# Mutational analysis of a nanobody against a dihydroneopterin aldolase/epimerase

The target is a dihydroneopterin aldolase/epimerase domain-containing protein from Bacteria candidate phyla.

Target sequence: MLTISGIKLYTNIGISEEERKEKREIDADVSIDADNFVDLKEVYSLIKDTVEGSAYTLIEDVAKRLLSVLVDVYKPNTLTVKVRKPNPPIGGRVDYIECELVYRGDTKTPNL

Starting nanobody sequence: EVQLVESGGGLVQAGGSLRLSCVASGIDIDSRAMAWYRQPPGNERDWVATIFRKSRQYADSVKGRFTVSRDNAKNTLYLQMNSLEPEDTATYYCWDVRHEIWGQGTLVTVSS

Modelled complex:
Amino acid sequence: MLTISGIKLYTNIGISEEERKEKREIDADVSIDADNFVDLKEVYSLIKDTVEGSAYTLIEDVAKRLLSVLVDVYKPNTLTVKVRKPNPPIGGRVDYIECELVYRGDTKTPNL
Amino acid sequence: EVQLVESGGGLVQAGGSLRLSCVASGIDIDSRAMAWYRQPPGNERDWVATIFRKSRQYADSVKGRFTVSRDNAKNTLYLQMNSLEPEDTATYYCWDVRHEIWGQGTLVTVSS
Repeated sequence: MLTISGIKLYTNIGISEEERKEKREIDADVSIDADNFVDLKEVYSLIKDTVEGSAYTLIEDVAKRLLSVLVDVYKPNTLTVKVRKPNPPIGGRVDYIECELVYRGDTKTPNL
Repeated sequence: EVQLVESGGGLVQAGGSLRLSCVASGIDIDSRAMAWYRQPPGNERDWVATIFRKSRQYADSVKGRFTVSRDNAKNTLYLQMNSLEPEDTATYYCWDVRHEIWGQGTLVTVSS
């Protein structure tokens, strides 16, 4: 089990087009368990390219995209992705909102 | 606009070799996770190999026989296929993981 925590990312994210004109800071954690070798420098660069190379509406969309890309590249046994957006516009003072997604590759071979 | 164009398919005898090419335009494959998939006649698409940076992953059915590589100067992805078997008969596609874009495919037929 290998984990990269507190990954700082800058991406165009927001519900409106105006919000997506500026890059905003979001954070991510990724935990990966795979049978084959996993180079954390490669994982980090793939995360940066995936998130910072696109625009997103919601942090859920970022998390889903990261999960999909990392599964496709590394074929892991398990993968956990957490994405956080600081200072969310929800009418109150909170540090961040978070989306967590989990992939499990060893749950029974997919029924087609 | 991103385009992927496969070539190098053809008819080959069992035990033979072929090298497939995928020329990309509109993206720089050096920084991308790229994959080869194949679709046998009358069947669904199967994953074959993935390349990202120094990482290579292969389906169990092709390990030791197939090698994925790239030439960044030509923006071209390769699949070297050795010791071909009739079961390798399929249309082969290259795939840009992040853009979810397919090429047109190149047909490989392996005769007994």

All structures and binding outcomes described here are computational estimates, and none has been measured in an experiment.

## 1. Position 53

The first mutant has asparagine in place of Arg53, in the nanobody's CDR2 (residues are numbered sequentially along each chain). The incumbent, or best design so far, is the starting sequence, whose placement on the target is too uncertain to assign contacts. Predicted affinity decreases. The mutant's placement is also uncertain, so no structural cause can be given.

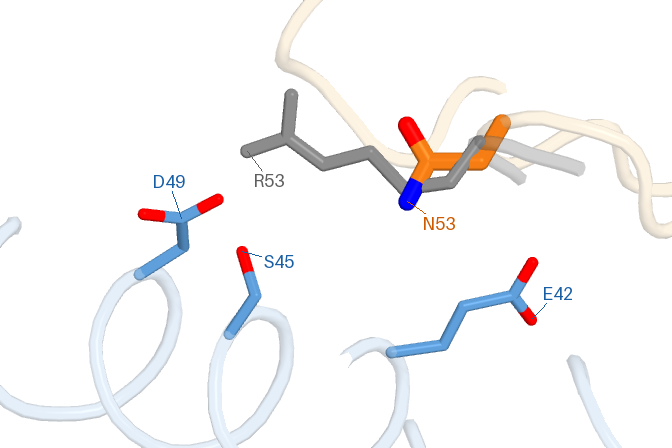
Asparagine in place of Arg53, with the old side chain gray, the new one orange, and target residues Glu42, Ser45 and Asp49 blue. Only one of the repeated predictions is pictured each time, with dashes for its possible hydrogen bonds; the text follows the consensus of the predictions, so the two can differ.

## 2. Positions 33 and 55

Leucine in place of Ala33 in CDR1 and arginine in place of Ser55 in CDR2 enlarge two small residues with unknown partners. The modelled interaction gets weaker. No dependable pose emerges, and either mutation could be responsible.

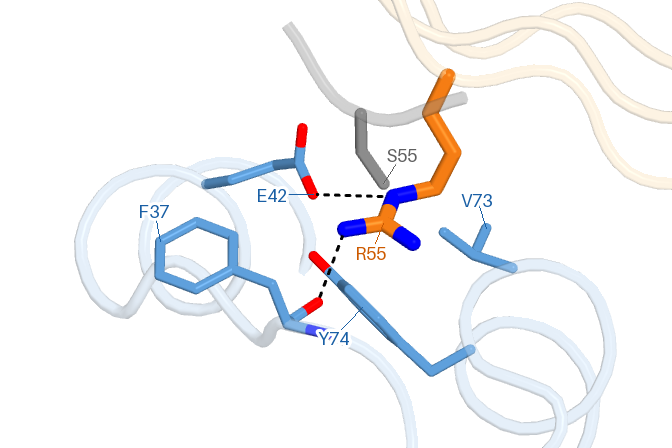
Arginine in place of Ser55, with target residues Phe37, Glu42, Val73 and Tyr74.

## 3. Positions 50 and 52

CDR2 receives valine in place of Thr50 and proline in place of Phe52, neither of which has assignable contacts. The predicted effect is negative, and the pose stays unresolved. Proline removes an aromatic ring and restricts the backbone, but its effect cannot be separated from valine's.

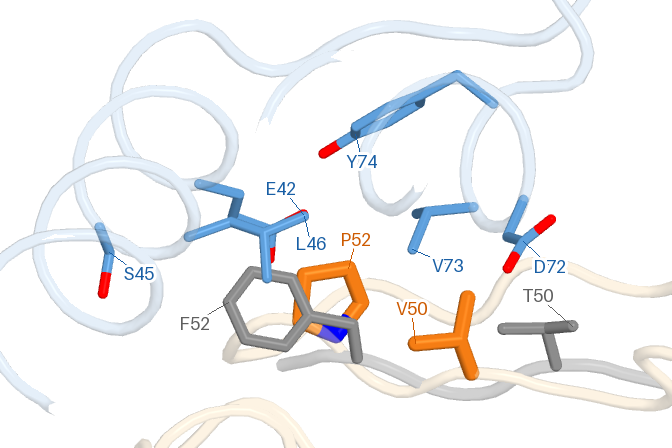
Proline in place of Phe52 and valine in place of Thr50, with target residues including Glu42, Leu46 and Val73.

## 4. Positions 50 and 98

This mutant pairs tyrosine in place of Thr50 with aspartate in place of Arg98, a charge reversal in CDR3. What the original residues touch is unknown. The pair is inferior by the score, with no reliable geometry to show whether bulk or charge is the cause.

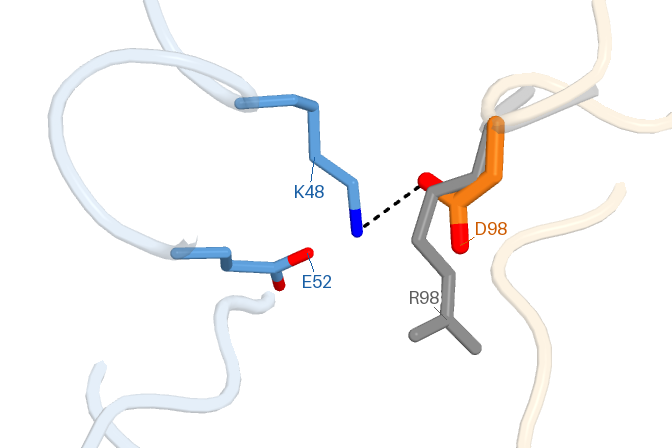
Aspartate in place of Arg98, with the old binder overlaid on the new pose and target residues Lys48 and Glu52.

## 5. Position 57

Threonine in place of Gln57 shortens a polar CDR2 side chain whose contacts are undefined. Predicted affinity is essentially unchanged, and the incumbent stays. The binding mode remains unclear, although the position appears to tolerate a smaller residue.

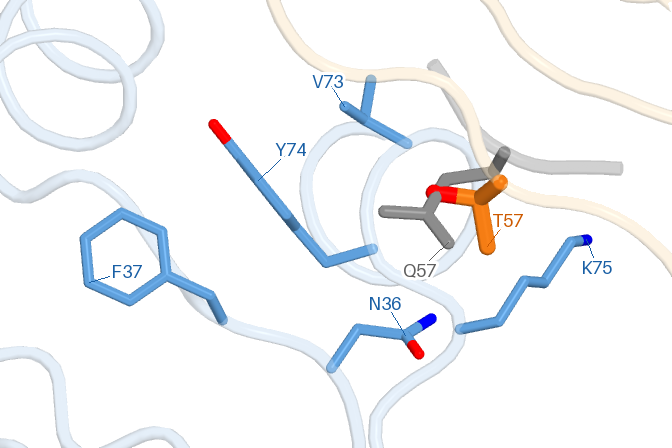
Threonine in place of Gln57, with target residues including Asn36, Tyr74 and Lys75.

## 6. Positions 33 and 52

Serine in place of Ala33 and threonine in place of Phe52 put hydroxyl groups at two nonpolar positions without established partners. Together they are predicted to diminish binding. The model offers no trustworthy contacts to explain why.

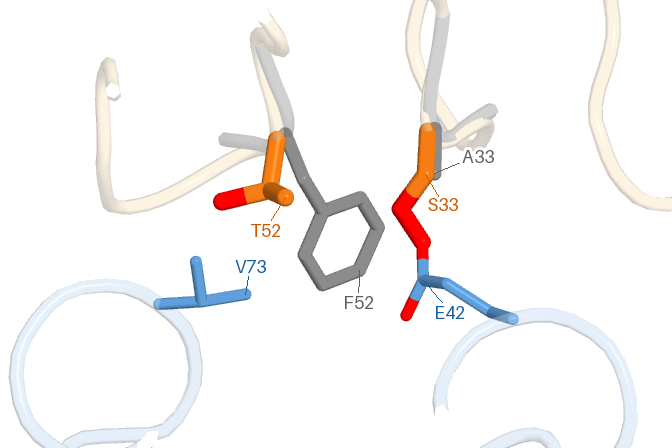
Threonine in place of Phe52 and serine in place of Ala33, with the old binder overlaid on the new pose and target residues Glu42 and Val73.

## 7. Position 52

Serine in place of Phe52 is the sole mutation here, and the ring's partners in the incumbent are unknown. Predicted affinity decreases. The pose is still uncertain, but the loss can be assigned to this position, suggesting that a large hydrophobic side chain is useful there.

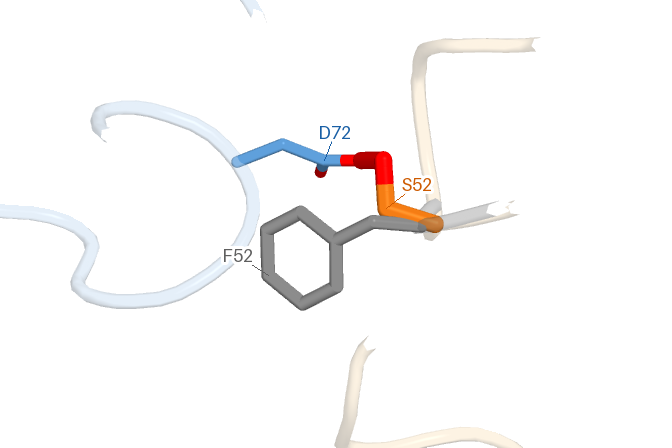
Serine in place of Phe52, with the old binder overlaid on the new pose and target residue Asp72.

## 8. Positions 52, 55 and 98

Three residues without defined contacts change together: leucine in place of Phe52, alanine in place of Ser55 and glycine in place of Arg98. The modelled interaction gets weaker, leaving the starting sequence as the incumbent. Each side chain shrinks, but the unsettled pose cannot reveal which loss matters.

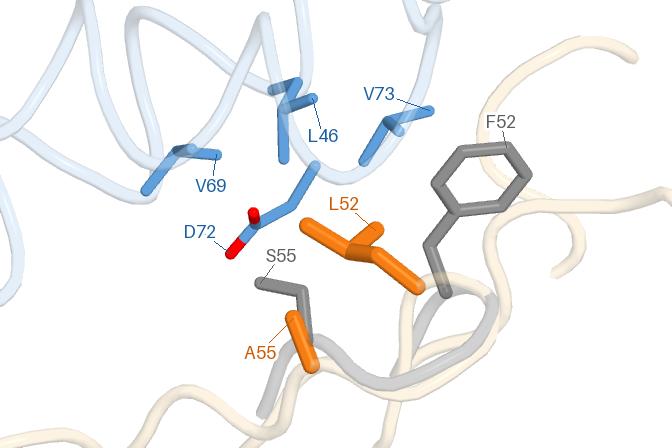
Leucine in place of Phe52 and alanine in place of Ser55, with the old binder overlaid on the new pose and target residues Leu46, Val69, Asp72 and Val73.

## 9. Position 55

Threonine in place of Ser55 adds a methyl group to a CDR2 residue with no known partner. Predicted affinity increases, and the mutant becomes the incumbent. The nanobody now adopts a credible pose, in which Thr55 hydrogen-bonds to target Glu42 and rests against target Tyr74. Threonine probably suits this site because it offers both a hydroxyl for the carboxylate and nonpolar surface for the ring.

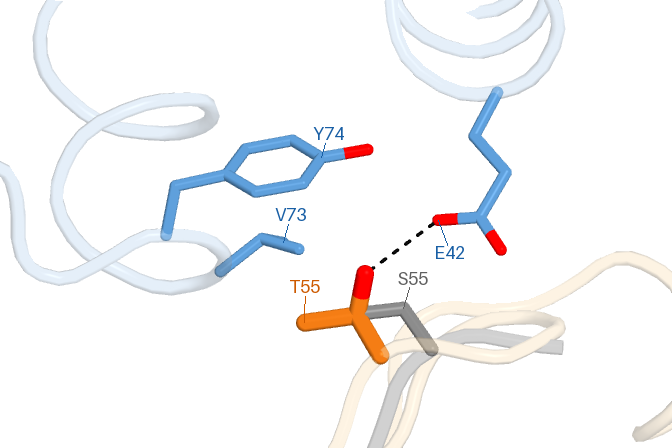
Threonine in place of Ser55, with target residues Glu42, Val73 and Tyr74.

## 10. Positions 50 and 97

Valine in place of Thr50 accompanies isoleucine in place of Val97 in CDR3. The old residues lie against the target's helical Val73 and Asp72, respectively. The modelled interaction gets much stronger, and both mutations are carried forward.

Both contacts persist, and the backbone of Ile97 gains a hydrogen bond to target Arg65. Valine plausibly matches the nonpolar Val73 better than threonine does, while isoleucine may seat CDR3 more snugly. Neither is tested alone, so the gain belongs to the pair.

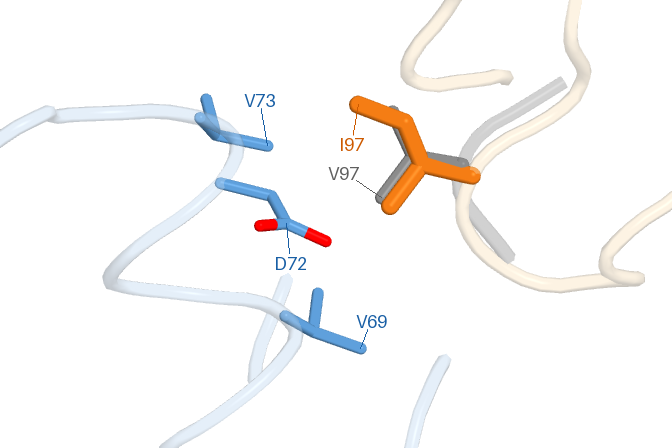
Isoleucine in place of Val97, with target residues Val69, Asp72 and Val73.

## 11. Positions 33, 50 and 57

This mutant has methionine in place of Ala33, phenylalanine in place of Val50 and valine in place of Gln57. In the incumbent, target Val73 is grazed by Ala33 and contacted by Val50. Gln57 hydrogen-bonds to the target's Asn36 and Tyr74 backbone and leans on its Lys75. The predicted effect is negative, and the mutations are dropped.

The nanobody binds in a different pose: Met33 meets target Glu42 and Leu46, Phe50 meets target Leu46 and Asp49, and Val57 meets target Val69. The added bulk may not fit around Val73, though losing glutamine's hydrogen bonds could also contribute.

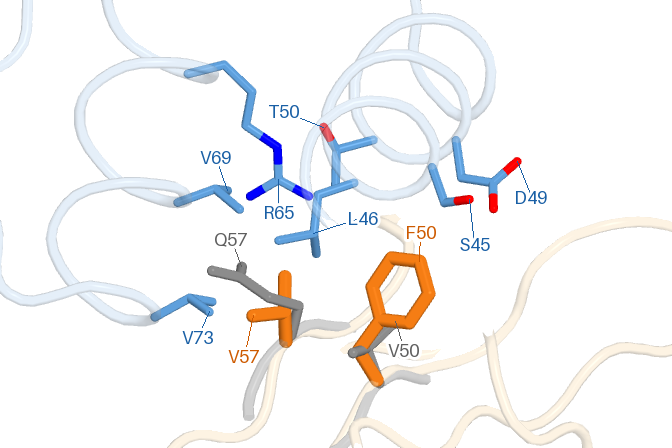
Valine in place of Gln57 and phenylalanine in place of Val50, with the old binder overlaid on the new pose and target residues including Leu46, Asp49 and Val69.

## 12. Positions 52 and 97

Leucine in place of Phe52 is combined with phenylalanine in place of Ile97. Phe52 spans target Glu42, Leu46 and Val73, while Ile97 touches target Asp72 and bonds through its backbone to target Arg65. Predicted affinity decreases sharply, so the incumbent stands.

Leu52 keeps the Glu42 and Leu46 contacts but misses Val73, and Phe97 lies against target Leu46 and Val69. The pose shifts, separating Thr55 and Gln57 from target Tyr74 and breaking the backbone hydrogen bond from Arg98 to target Arg65. New salt bridges (Lys54 to target Asp39, Asp60 to target Lys75) and a contact between Arg53 and target Lys41 do not compensate. Moving aromatic bulk from CDR2 to CDR3 probably spoils the fit.

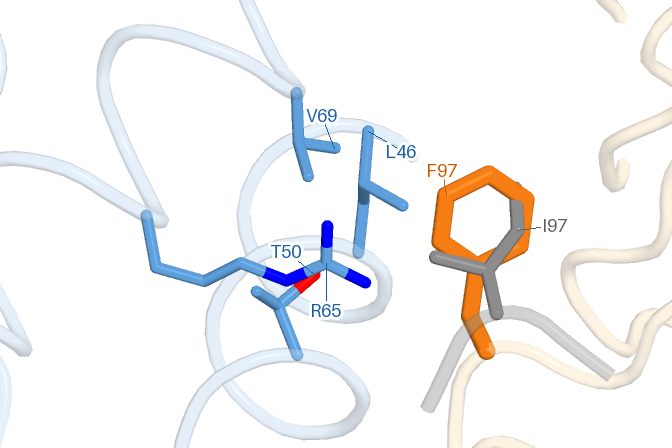
Phenylalanine in place of Ile97, with the old binder overlaid on the new pose and target residues Leu46, Thr50, Arg65 and Val69.

## 13. Position 98

Valine in place of Arg98 alters a CDR3 residue that contacts the target's Asp49 and Thr50, forms a salt bridge with the former, and hydrogen-bonds through its backbone to target Arg65. The mutation is predicted to boost binding and is retained.

Val98 gives up Asp49 but keeps the Thr50 contact and the backbone bond. The salt bridge is evidently dispensable in the model. A compact, neutral residue may steady the loop or avoid repulsion from Arg65.

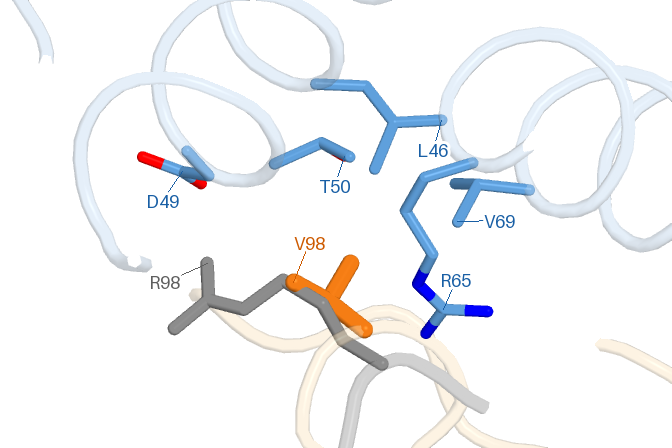
Valine in place of Arg98, with target residues including Asp49, Thr50 and Arg65.

## 14. Position 54

Arginine in place of Lys54 preserves the charge of a CDR2 residue that forms a salt bridge with target Asp39 and a backbone hydrogen bond to target Glu42. The predicted effect is neutral, and lysine stays. Arginine makes the same contacts, which likely explains the tie.

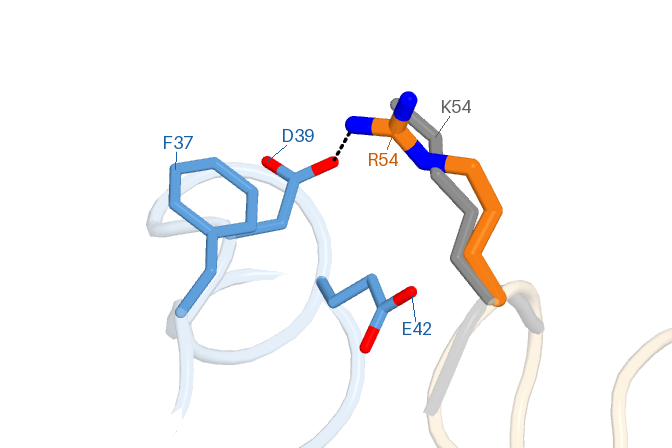
Arginine in place of Lys54, with target residues Phe37, Asp39 and Glu42.

## 15. Positions 32, 53 and 99

Each CDR receives one mutation: serine in place of Arg32, lysine in place of Arg53 and asparagine in place of His99. Arg32 has no consistent partner, Arg53 lies against target Glu42, and His99 only brushes target Arg65. The mutant is superior by the score and becomes the incumbent.

Lys53 maintains the Glu42 contact, while Ser32 and Asn99 have no lasting contact with the target. These contacts do not explain the gain, and no single mutation can be credited.

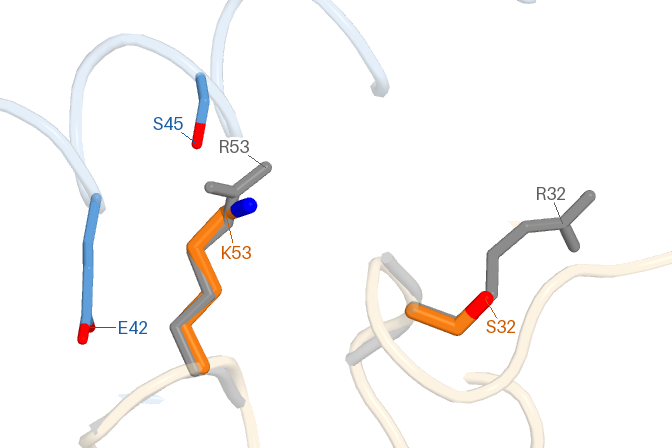
Lysine in place of Arg53 and serine in place of Arg32, with target residues Glu42 and Ser45.

## 16. Position 57

Methionine in place of Gln57 replaces a residue that hydrogen-bonds to the target's Asn36 and Tyr74 backbone and touches its Lys75. The modelled interaction is about as strong as before, so glutamine remains. Met57 loses the hydrogen bonds but nestles against Asn36 and Lys75, and Ile97 gains contact with target Val73. Packing may offset the lost bonds, or those bonds may contribute little.

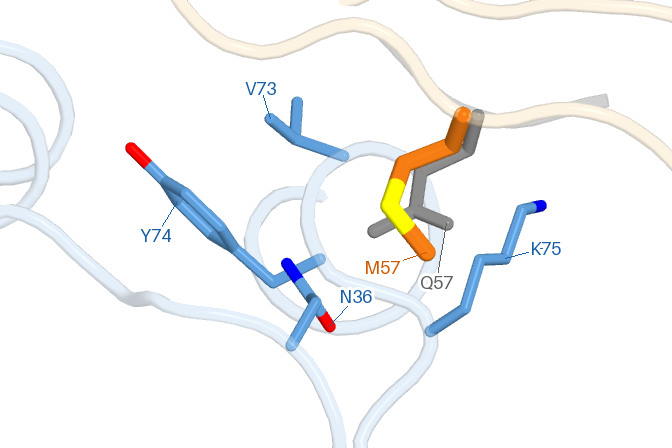
Methionine in place of Gln57, with target residues Asn36, Val73, Tyr74 and Lys75.

## The resulting design and what the predictions favor

The best design overall is mutant 15, which differs from the start by Ser32, Val50, Lys53, Thr55, Ile97, Val98 and Asn99. Its predicted binding is far stronger than the starting nanobody's, and its interface is modelled with confidence.

Final sequence: EVQLVESGGGLVQAGGSLRLSCVASGIDIDSSAMAWYRQPPGNERDWVAVIFKKTRQYADSVKGRFTVSRDNAKNTLYLQMNSLEPEDTATYYCWDIVNEIWGQGTLVTVSS

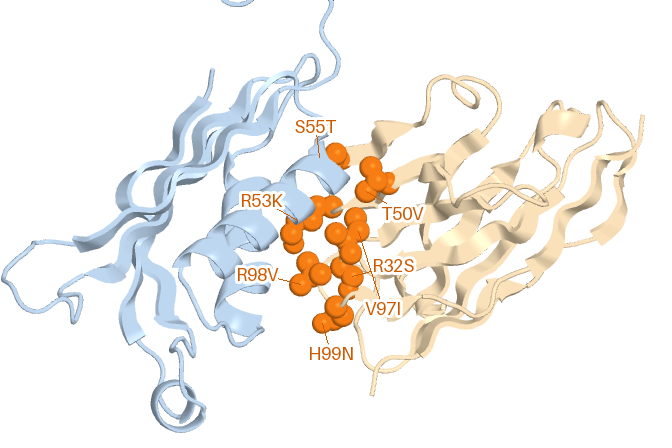
The final complex, with the target pale blue, the nanobody pale orange, and side chains that differ from the start as orange spheres.

The predictions favor a binder that covers the target's helical Leu46, Val69 and Val73 with hydrophobic side chains of suitable size. In CDR2, this means a compact valine at 50 and an aromatic ring at 52, since every mutant lacking Phe52 fares worse. Threonine at 55 links target Glu42 and Tyr74, while Lys53 and the backbone of Lys54 also engage Glu42. Position 54 accepts lysine or arginine. Position 57 accepts glutamine or methionine beside target Lys75, which framework Trp47 also contacts.

In CDR3, the predictions favor branched aliphatic residues at 97 and 98. Their backbones hydrogen-bond to target Arg65, which also forms a salt bridge with the binder's acidic Glu100, and Ile97 covers target Val69 and Asp72.

The models argue against a small polar residue at 52 and prefer valine to arginine at 98. Aromatic residues at 50 or 97 also look unfavorable, although these are tested only alongside other mutations. Extra salt bridges are not expected to pay for a disturbed fit.